# A nanobody against TsaE: design review

The binder covers a surface of TsaE where an exposed strand and its adjoining loop lie beside a helix bearing both hydrophobic and polar side chains. TsaE, here from 16SrIV, is the ATPase subunit of the tRNA threonylcarbamoyltransferase complex.

Target sequence: MIKKSNKIINCGTKISNKTSETKKEGFSFMEKIKNNKKYKNKNIIILLEGCVGSGKTIFAKGIGKNLNIKQNINSPTFVLSKIYKTKNRKLYHLDLYRYISSNTEDKTIIFLIEELLENIEKNDIILIESCKDISNLINFWNFKINFIFINEKTRNISLKEKINYE

Starting nanobody: EVQLQASGGGFVQPGGSLRLSCAASGSAINALFMGWFRQAPGKEREFVSAIMRVGRGTSYYADSVKGRFTISRDNSKNTVYLQMNSLRAEDTATYYCAPWNPLTGRGDYDYWGQGTQVTVSS

Here is the predicted structure of the unmutated complex.
């Protein structure tokens, strides 16, 4: 049998000129995932990559609004991660702000995510904020959203989808 | 407002046992990891144990307590427990609970309450 390779698909780029547009993109992104049968009854790992203040947490608030999360979703500061419960699923919000890409930290992140995946329910979402690209570190991510400053008000929001055949 | 209340401390003889409890409220309920820490007079706080609050609840222990202490949880009560067996004089400290960051190994200082005193003496 021929084994299929994982494939990364560029799903497009959006320009956002203000906070409300970034939040709307997060809402719309989550809506598309909820309507996609490919992801029904599956855990979903979403990587939000960008510098501090680039819109990652605002995008996460949009996701939270789509999921009817009533709590204010703020970046987990000192504690690394927070859990938000909804009617149908949990959202695990991780922030790797202090990640410096050392061998020790890489192993810790891999262990943490693998332990989380072994212990979470179907339909749960793992949302990971980072300043650095961790997509090669975590082999089983589904979506990566890149936030790039264009200027003080404007962000470039790019979406990639990883097709996992295994 | 105290969001983490540690209780269950007391006086015990060497070789004895105690069970500590940590009840979470407010935003502390949402923390993925909860940890136990202790501080003896004149010493820095040190990590004792931590637990992941989902699934099977992977547990973590400092080498000094491994095999003697057991961390557990009751998520329906937003409570974490520390069963301390075979207690020694060097376990004497104020014990605190707080959210734990596995990347840094530190607790979240914004949640520290008064703690609970454990005294092990003949």
């Amino acid at each position: 049998m021929i084994k299929k390779s994982n494939k990364i698909i560029n799903c497009g780029t959006k320009i956002s000129n203000k906070t409300s547009e970034t939040k709307k993109e997060g809402f719309s992104f989550m809506e598309k995932i909820k309507n996609n049968k490919k992801y029904k009854n599956k855990n979903i790992i979403i990587l939000l990559e960008g510098c501090v203040g680039s819109g990652k947490t605002i995008f996460a608030k949009g996701i939270g609004k789509n999921l009817n999360i009533k709590q204010n979703i703020n970046s987990p500061t000192f504690v690394l991660s927070k859990i938000y419960k909804t009617k149908n699923r949990k959202l695990y919000h991780l922030d790797l702000y202090r990640y410096i890409s050392s061998n020790t930290e890489d192993k810790t992140i891999i262990f943490l995510i693998e332990e989380l995946l072994e212990n979470i329910e179907k339909n749960d979402i793992i949302l990971i904020e980072s300043c650095k690209d961790i997509s090669n570190l975590i082999n089983f991510w589904n979506f990566k959203i890149n936030f790039i400053f264009i200027n003080e008000k404007t962000r470039n929001i790019s979406l990639k989808e990883k097709i996992n055949y295994e | 407002e105290v969001q983490l209340q540690a209780s269950g401390g007391g006086f015990v003889q060497p070789g004895g046992s105690l069970r500590l409890s940590c009840a979470a409220s407010g935003s502390a309920i949402n923390a993925l990891f909860m940890g136990w820490f202790r501080q003896a007079p004149g010493k820095e706080r040190e990590f004792v144990s931590a637990i992941m609050r989902v699934g099977r609840g992977t547990s973590y222990y400092a080498d000094s307590v491994k095999g003697r202490f057991t961390i557990s949880r009751d998520n329906s009560k937003n409570t974490v427990y520390l069963q301390m067996n075979s207690l020694r004089a060097e376990d004497t400290a104020t014990y605190y609970c707080a959210p734990w960051n596995p990347l840094t190994g530190r607790g979240d200082y914004d949640y520290w309450g008064q703690g609970t005193q454990v005294t092990v003496s003949s």

All structures and binding changes here come from computation, not from laboratory measurement. Numbering runs sequentially along each chain, with no antibody scheme. Each candidate is built on the running best and compared with it. Edited residues always belong to the binder, and the partners they contact belong to the target.

## CDR2 and the helix face

The first candidate is Val54Pro + Arg56Tyr + Asp108Ser. Val54 rests against target Tyr92, the Arg56 backbone hydrogen-bonds to Asn119, and Asp108 lies against Phe78 and Val79. Once these edits are made, the predicted interaction is undermined. No reliable pose emerges, so the cause is unclear, though proline may distort CDR2.

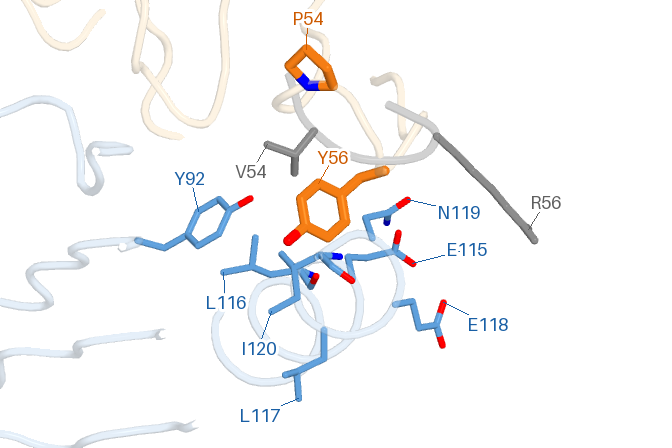
Arg56Tyr and Val54Pro laid onto the earlier pose near target Tyr92 and Asn119, with old side chains gray, new ones orange and target residues blue. In every panel, a dashed line is a polar contact in that particular model; the text goes by what most predictions agree on, which may be fewer bonds.

In Phe33Tyr + Arg53Met, the phenylalanine contacts target Leu112, while the arginine has no consistent partner. The pair renders the binder more potent in prediction and becomes the running best. Neither new side chain holds a steady contact, so any benefit may be indirect. Elsewhere, binder Asn101 gains a hydrogen bond to target Tyr99 and binder Leu103 reaches Tyr99 and Leu112, while binder Tyr60 leaves Phe111.

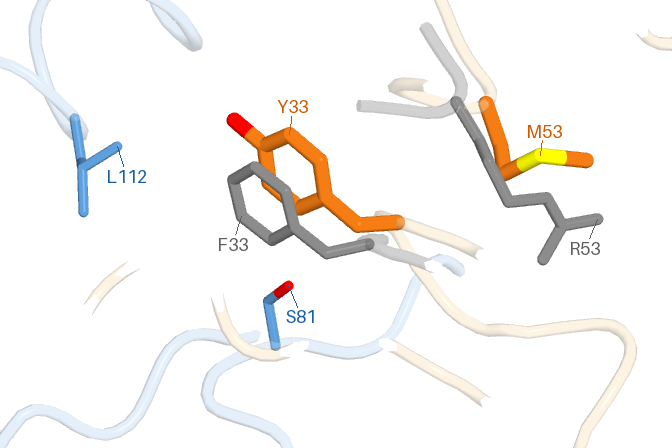
Phe33Tyr and Arg53Met, with target Ser81 and Leu112.

Next comes Gly55Asn + Asp108Leu + Tyr111Asp. Gly55 grazes target Asn119, Asp108 contacts Val79, and Tyr111 brushes Val79 and Lys82. For this combination, predicted binding worsens. The binder cannot be placed confidently, and no single edit can be blamed.

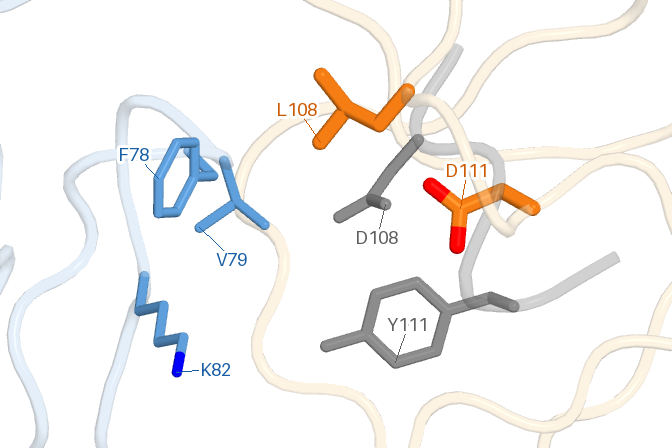
Asp108Leu and Tyr111Asp, with target Phe78, Val79 and Lys82.

## Around target Leu112 and Glu115

Ala31Thr + Val54Thr + Pro102Arg replaces a light touch on target Ile83, a contact with Tyr92, and a proline set against Leu80 and Leu112. Engineered into the running best, these edits tighten modelled binding and are kept. Thr31 only skims Ser81 and Ile83, while Thr54 hydrogen-bonds to Lys90 and Tyr92. Arg102 retains Leu112 and forms a salt bridge with Glu115. Arginine plausibly suits this spot because its aliphatic stem can cover the leucine while its charged tip reaches the acid.

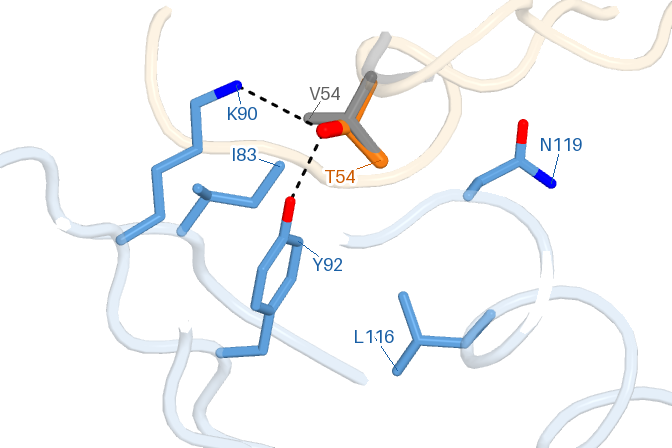
Val54Thr, with target Ile83, Lys90 and Tyr92.

Ser27Phe + Arg102Ser alters a marginal contact with target Lys82 and the arginine that spans Leu112 and Glu115. The predicted effect on binding, judged against the running best, is a large reduction. The pose is uncertain, but serine has neither the reach nor the charge for the salt bridge, a likely contributor.

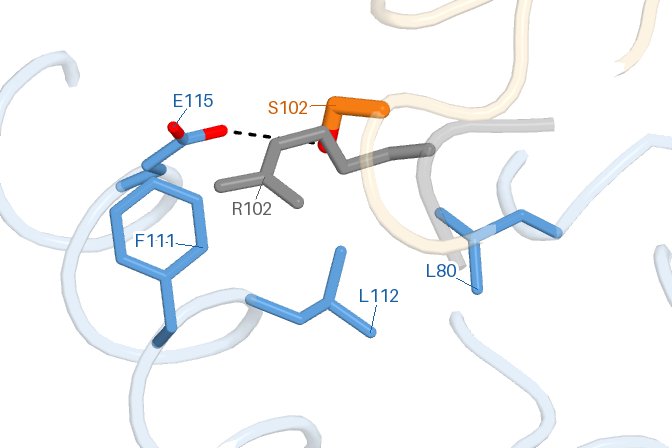
Arg102Ser, with target Leu112 and Glu115.

Ser27Ile + Tyr33Phe + Arg106Gly changes the serine near target Lys82, an arginine without a steady partner, and Tyr33, which by now contacts Leu112 and hydrogen-bonds to Glu115. This set in the binder weakens computed binding. Ile27 and Gly106 make no lasting contact. Phe33 keeps Leu112 but lacks the hydroxyl for Glu115, which may explain the loss.

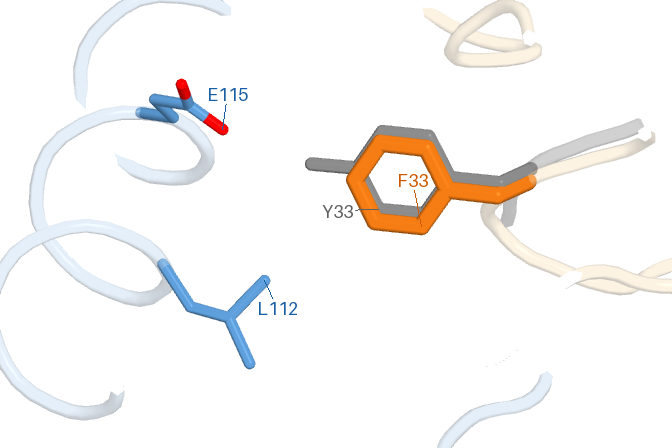
Tyr33Phe, with target Leu112 and Glu115.

## CDR3 and the hydrophobic patch

In Pro99Ala + Asn101Phe + Asp108Glu, the proline grazes target Val79, Asn101 hydrogen-bonds to Tyr99 and the Phe78 backbone, and Asp108 contacts Phe78 and Val79. With these edits made, the predicted interaction is severely undermined. No dependable pose results. Phenylalanine cannot supply asparagine's side-chain hydrogen bonds, which may be part of the cost.

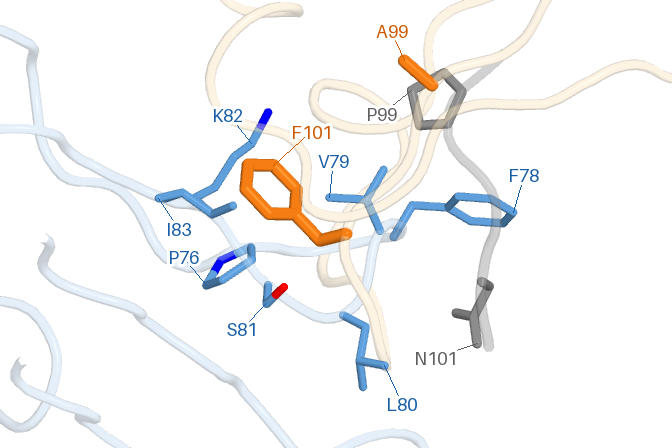
Asn101Phe and Pro99Ala laid onto the earlier pose, with target Phe78, Val79 and Leu80.

Tyr33Gly + Leu103Ile edits the tyrosine on target Leu112 and Glu115, and a leucine nestled among Leu80, Tyr99, Thr108, Ile109 and Leu112. The pair leaves the binder far less potent in prediction, with no trustworthy placement. Losing the entire tyrosine side chain could suffice, so isoleucine's own effect remains unknown.

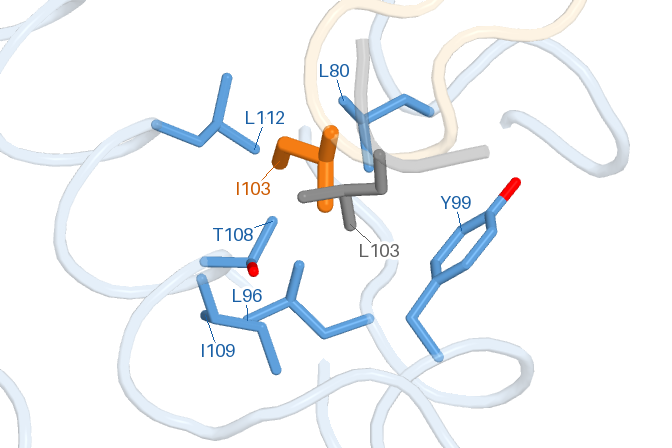
Leu103Ile laid onto the earlier pose, among target Leu80, Tyr99, Ile109 and Leu112.

Tyr33Arg + Arg56Lys + Arg102Asn replaces two residues that engage target Leu112 and Glu115, plus one whose backbone bonds to Asn119. Here expected binding worsens sharply, and the pose is unresolved. A positive charge at position 33 apparently cannot stand in for the original tyrosine and arginine arrangement.

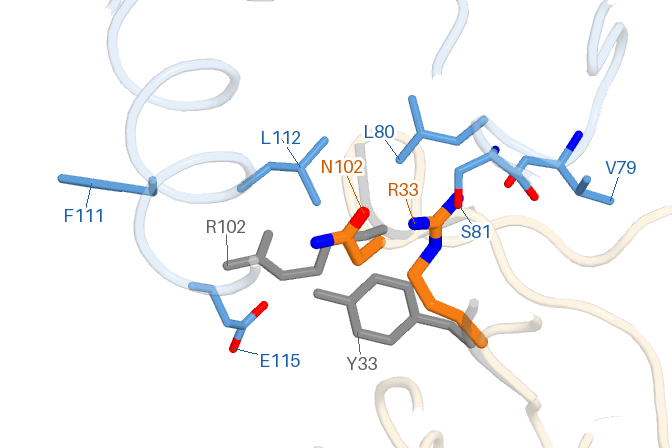
Tyr33Arg and Arg102Asn laid onto the earlier pose, with target Leu112 and Glu115.

## The strand edge and flanking loops

Gly57Arg + Gly107Ile replaces glycines that only skim target Asn119 and Phe78. Introduced into the running best, the pair tightens predicted binding and is carried forward. Neither new side chain finds a steady partner, and binder Met52 loses contact with Glu115. However, binder Asp108 now lies against Leu80 and hydrogen-bonds to the Leu80 and Ser81 backbone. Removing glycine flexibility may help settle CDR3 against the strand edge.

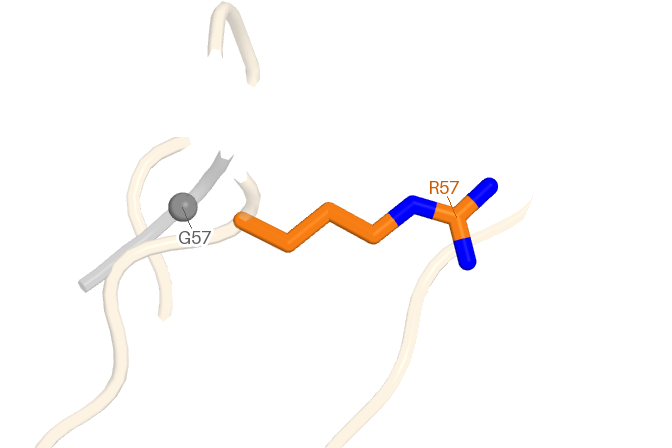
Gly57Arg, with no target residue close enough to be drawn.

In Asn30Ile + Arg56Leu + Tyr109Met, Asn30 hydrogen-bonds to the target Ile83 backbone and touches Tyr84, Arg56 bonds through its backbone to Asn119, and Tyr109 covers Val79 and Lys82. The computed effect on binding is a steep reduction. With no credible pose, one possible reason is that isoleucine offers the strand no polar side chain.

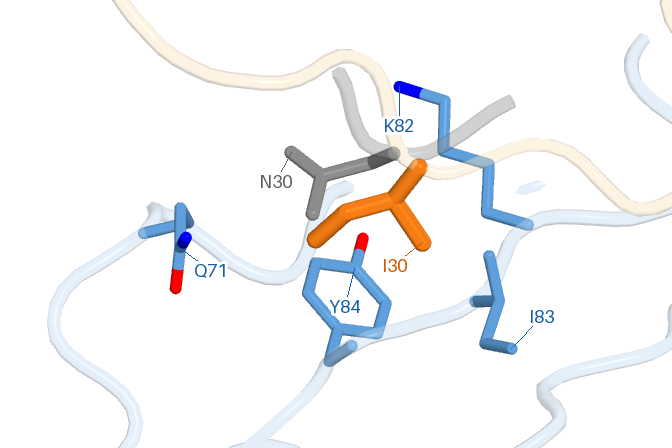
Asn30Ile laid onto the earlier pose, with target Lys82, Ile83 and Tyr84.

Ile29Thr + Gly55Ser + Leu103Ala changes a residue with no steady partner, a glycine grazing target Asn119, and the leucine in the hydrophobic patch. These edits greatly weaken modelled binding. The placement is unreliable, but alanine would probably leave much of the patch unfilled.

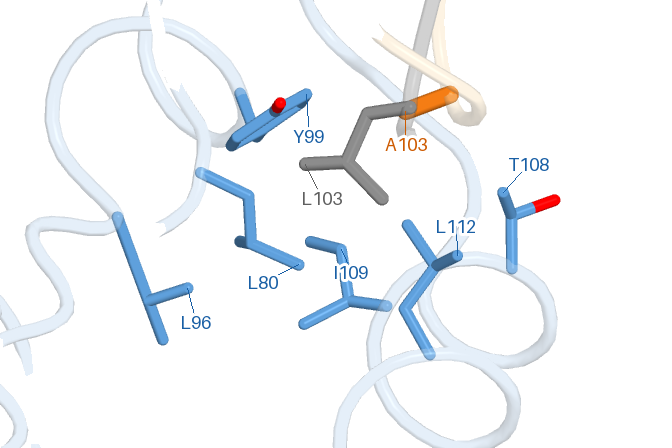
Leu103Ala, with target Leu80, Tyr99, Ile109 and Leu112.

Tyr33Asp + Asp108Asn alters the tyrosine bonded to target Glu115 and the aspartate bonded to the Leu80 and Ser81 backbone. Once both are made, the predicted interaction is badly undermined and no firm pose remains. Asp33 may repel Glu115, while asparagine gives up a carboxylate well suited to backbone NH groups.

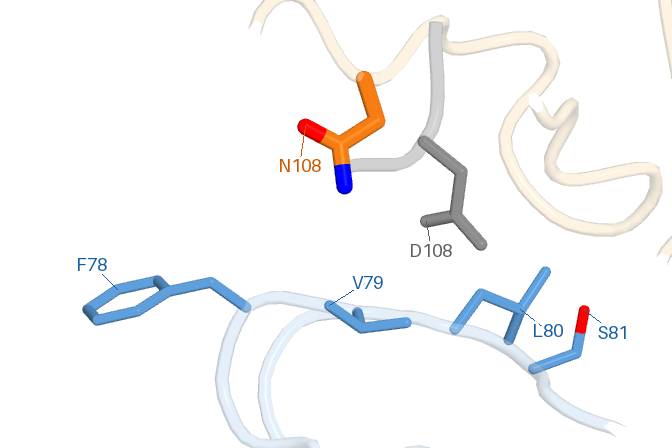
Asp108Asn laid onto the earlier pose, with target Val79, Leu80 and Ser81.

## Between strand and helix

In Met52Leu + Thr54Val + Thr58Gly, Met52 contacts target Leu116 and Asn119, Thr54 touches Ile83 and hydrogen-bonds to Tyr92, and Thr58 brushes Glu115 and Asn119. The combination makes the binder more potent in prediction and becomes the running best. Leu52 meets Glu115 and Asn119, Val54 rests on Lys90 and Tyr92, and Gly58 grazes Glu115. Binder Leu32 gains Leu116, and the Arg57 backbone bonds to Asn119. The threonine hydroxyl at 54 thus seems dispensable, perhaps offset by a better overall fit.

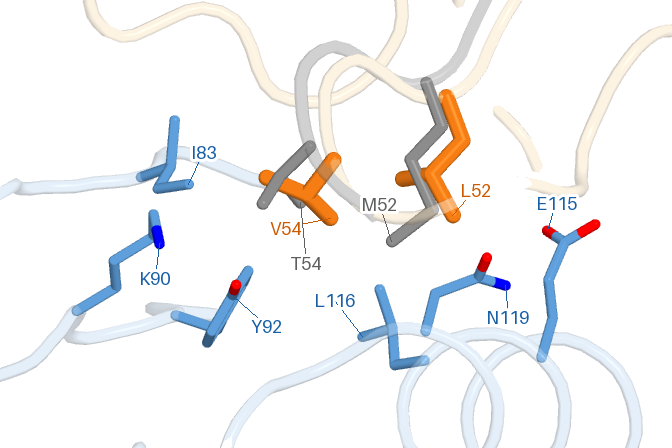
Thr54Val and Met52Leu, with target Lys90, Tyr92, Glu115 and Asn119.

Ile29Gln + Tyr33Lys + Asp108Gly affects a slight contact with target Ile83, the tyrosine on Leu112 and Glu115, and the aspartate at the strand edge. For this candidate, predicted binding falls steeply, without a convincing pose. Lysine could complement Glu115, but the lost ring and carboxylate may matter more.

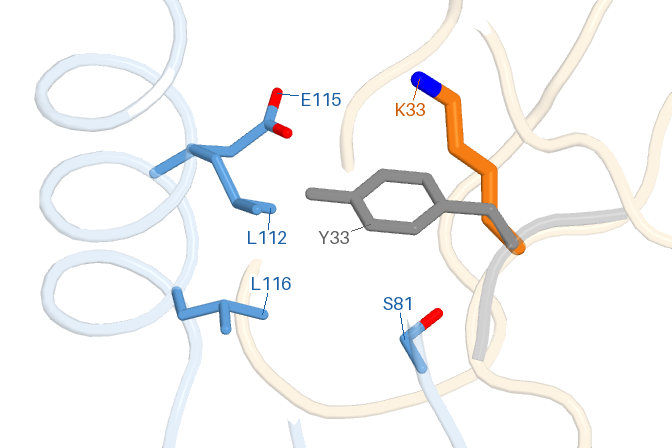
Tyr33Lys laid onto the earlier pose, with target Leu112, Glu115 and Leu116.

Tyr33Trp + Arg57Pro + Leu103Asn changes the same tyrosine, the backbone link to target Asn119, and the leucine in the patch. Built into the running best, the edits greatly loosen computed binding. The pose is indeterminate. Tryptophan lacks the hydroxyl, proline restricts the backbone and asparagine is polar, so any of them could contribute.

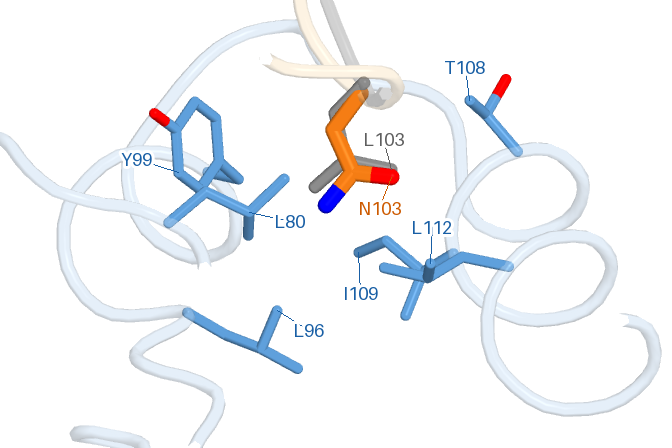
Leu103Asn laid onto the earlier pose, among target Leu80, Tyr99, Ile109 and Leu112.

In Arg57Asp + Asp108Val + Tyr109Asp, the old residues engage target Asn119, the Leu80 and Ser81 backbone, and Val79 and Lys82, respectively. The expected effect on binding is a large reduction. No secure pose is found, though valine's side chain cannot make the aspartate's hydrogen bonds, a plausible cost.

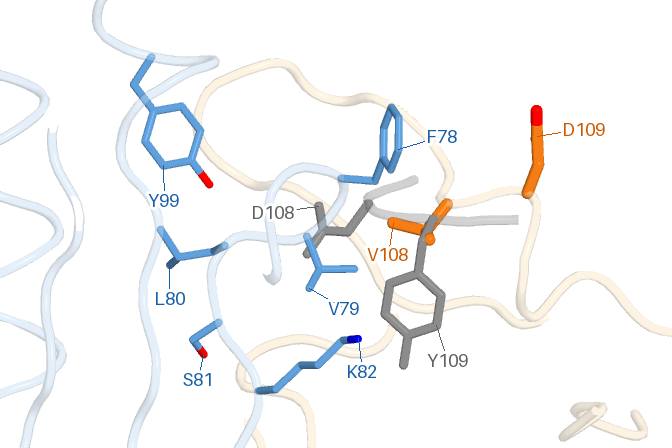
Asp108Val and Tyr109Asp, with target Val79, Leu80, Ser81 and Lys82.

Arg57Gly + Arg102Pro restores the starting residues at the backbone link to target Asn119 and the salt bridge to Glu115. This reversion weakens predicted binding substantially. Gly57 keeps its backbone bond, whereas Pro102 contacts Leu80 in place of Leu112 and Glu115. Binder Asn30 also loses Tyr84 and a hydrogen bond to Ile83. The missing salt bridge is the likeliest cause, although no candidate isolates it.

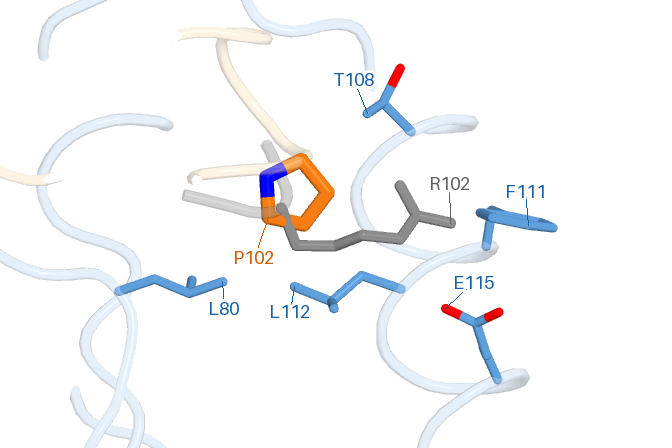
Arg102Pro, with target Leu80, Leu112 and Glu115.

## What the surface favors

The best design overall is the candidate that introduced Met52Leu + Thr54Val + Thr58Gly. It is predicted to bind far better than the start, with moderate confidence in its interface.

Final sequence: EVQLQASGGGFVQPGGSLRLSCAASGSAINTLYMGWFRQAPGKEREFVSAILMVGRRGSYYADSVKGRFTISRDNSKNTVYLQMNSLRAEDTATYYCAPWNRLTGRIDYDYWGQGTQVTVSS

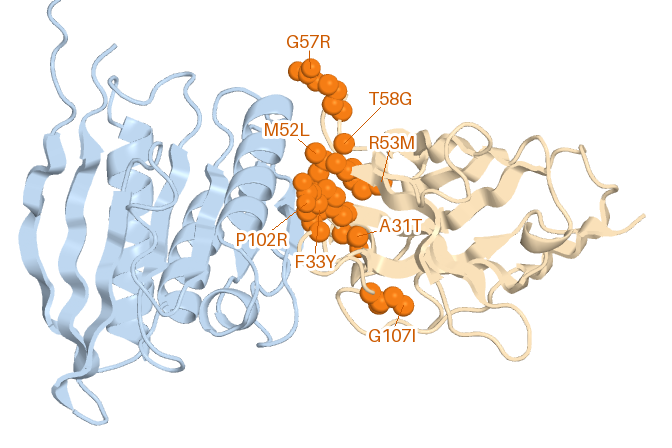
The whole final complex, with the target pale blue, the binder pale orange and side chains that differ from the start as orange spheres.

Because edits always came in groups, these preferences are inferences. The predictions favor leucine at binder position 103, filling the patch around target Leu80, Tyr99, Ile109 and Leu112. They also favor Tyr33 and Arg102, each pairing a nonpolar surface for target Leu112 with a polar tip for Glu115.

Along the target's strand and loop, they favor binder Asn30 and Asp108 for backbone hydrogen bonds, Asn101 for target Tyr99, and Tyr109 over target Val79 and Lys82. Binder Leu32 and a compact valine or threonine at 54 cover target Tyr92, while the CDR2 backbone at 56 and 57 meets Asn119.

The predictions argue against shortening Arg102, shrinking Leu103 or making it polar, and replacing Tyr33 or Asp108, even with close relatives.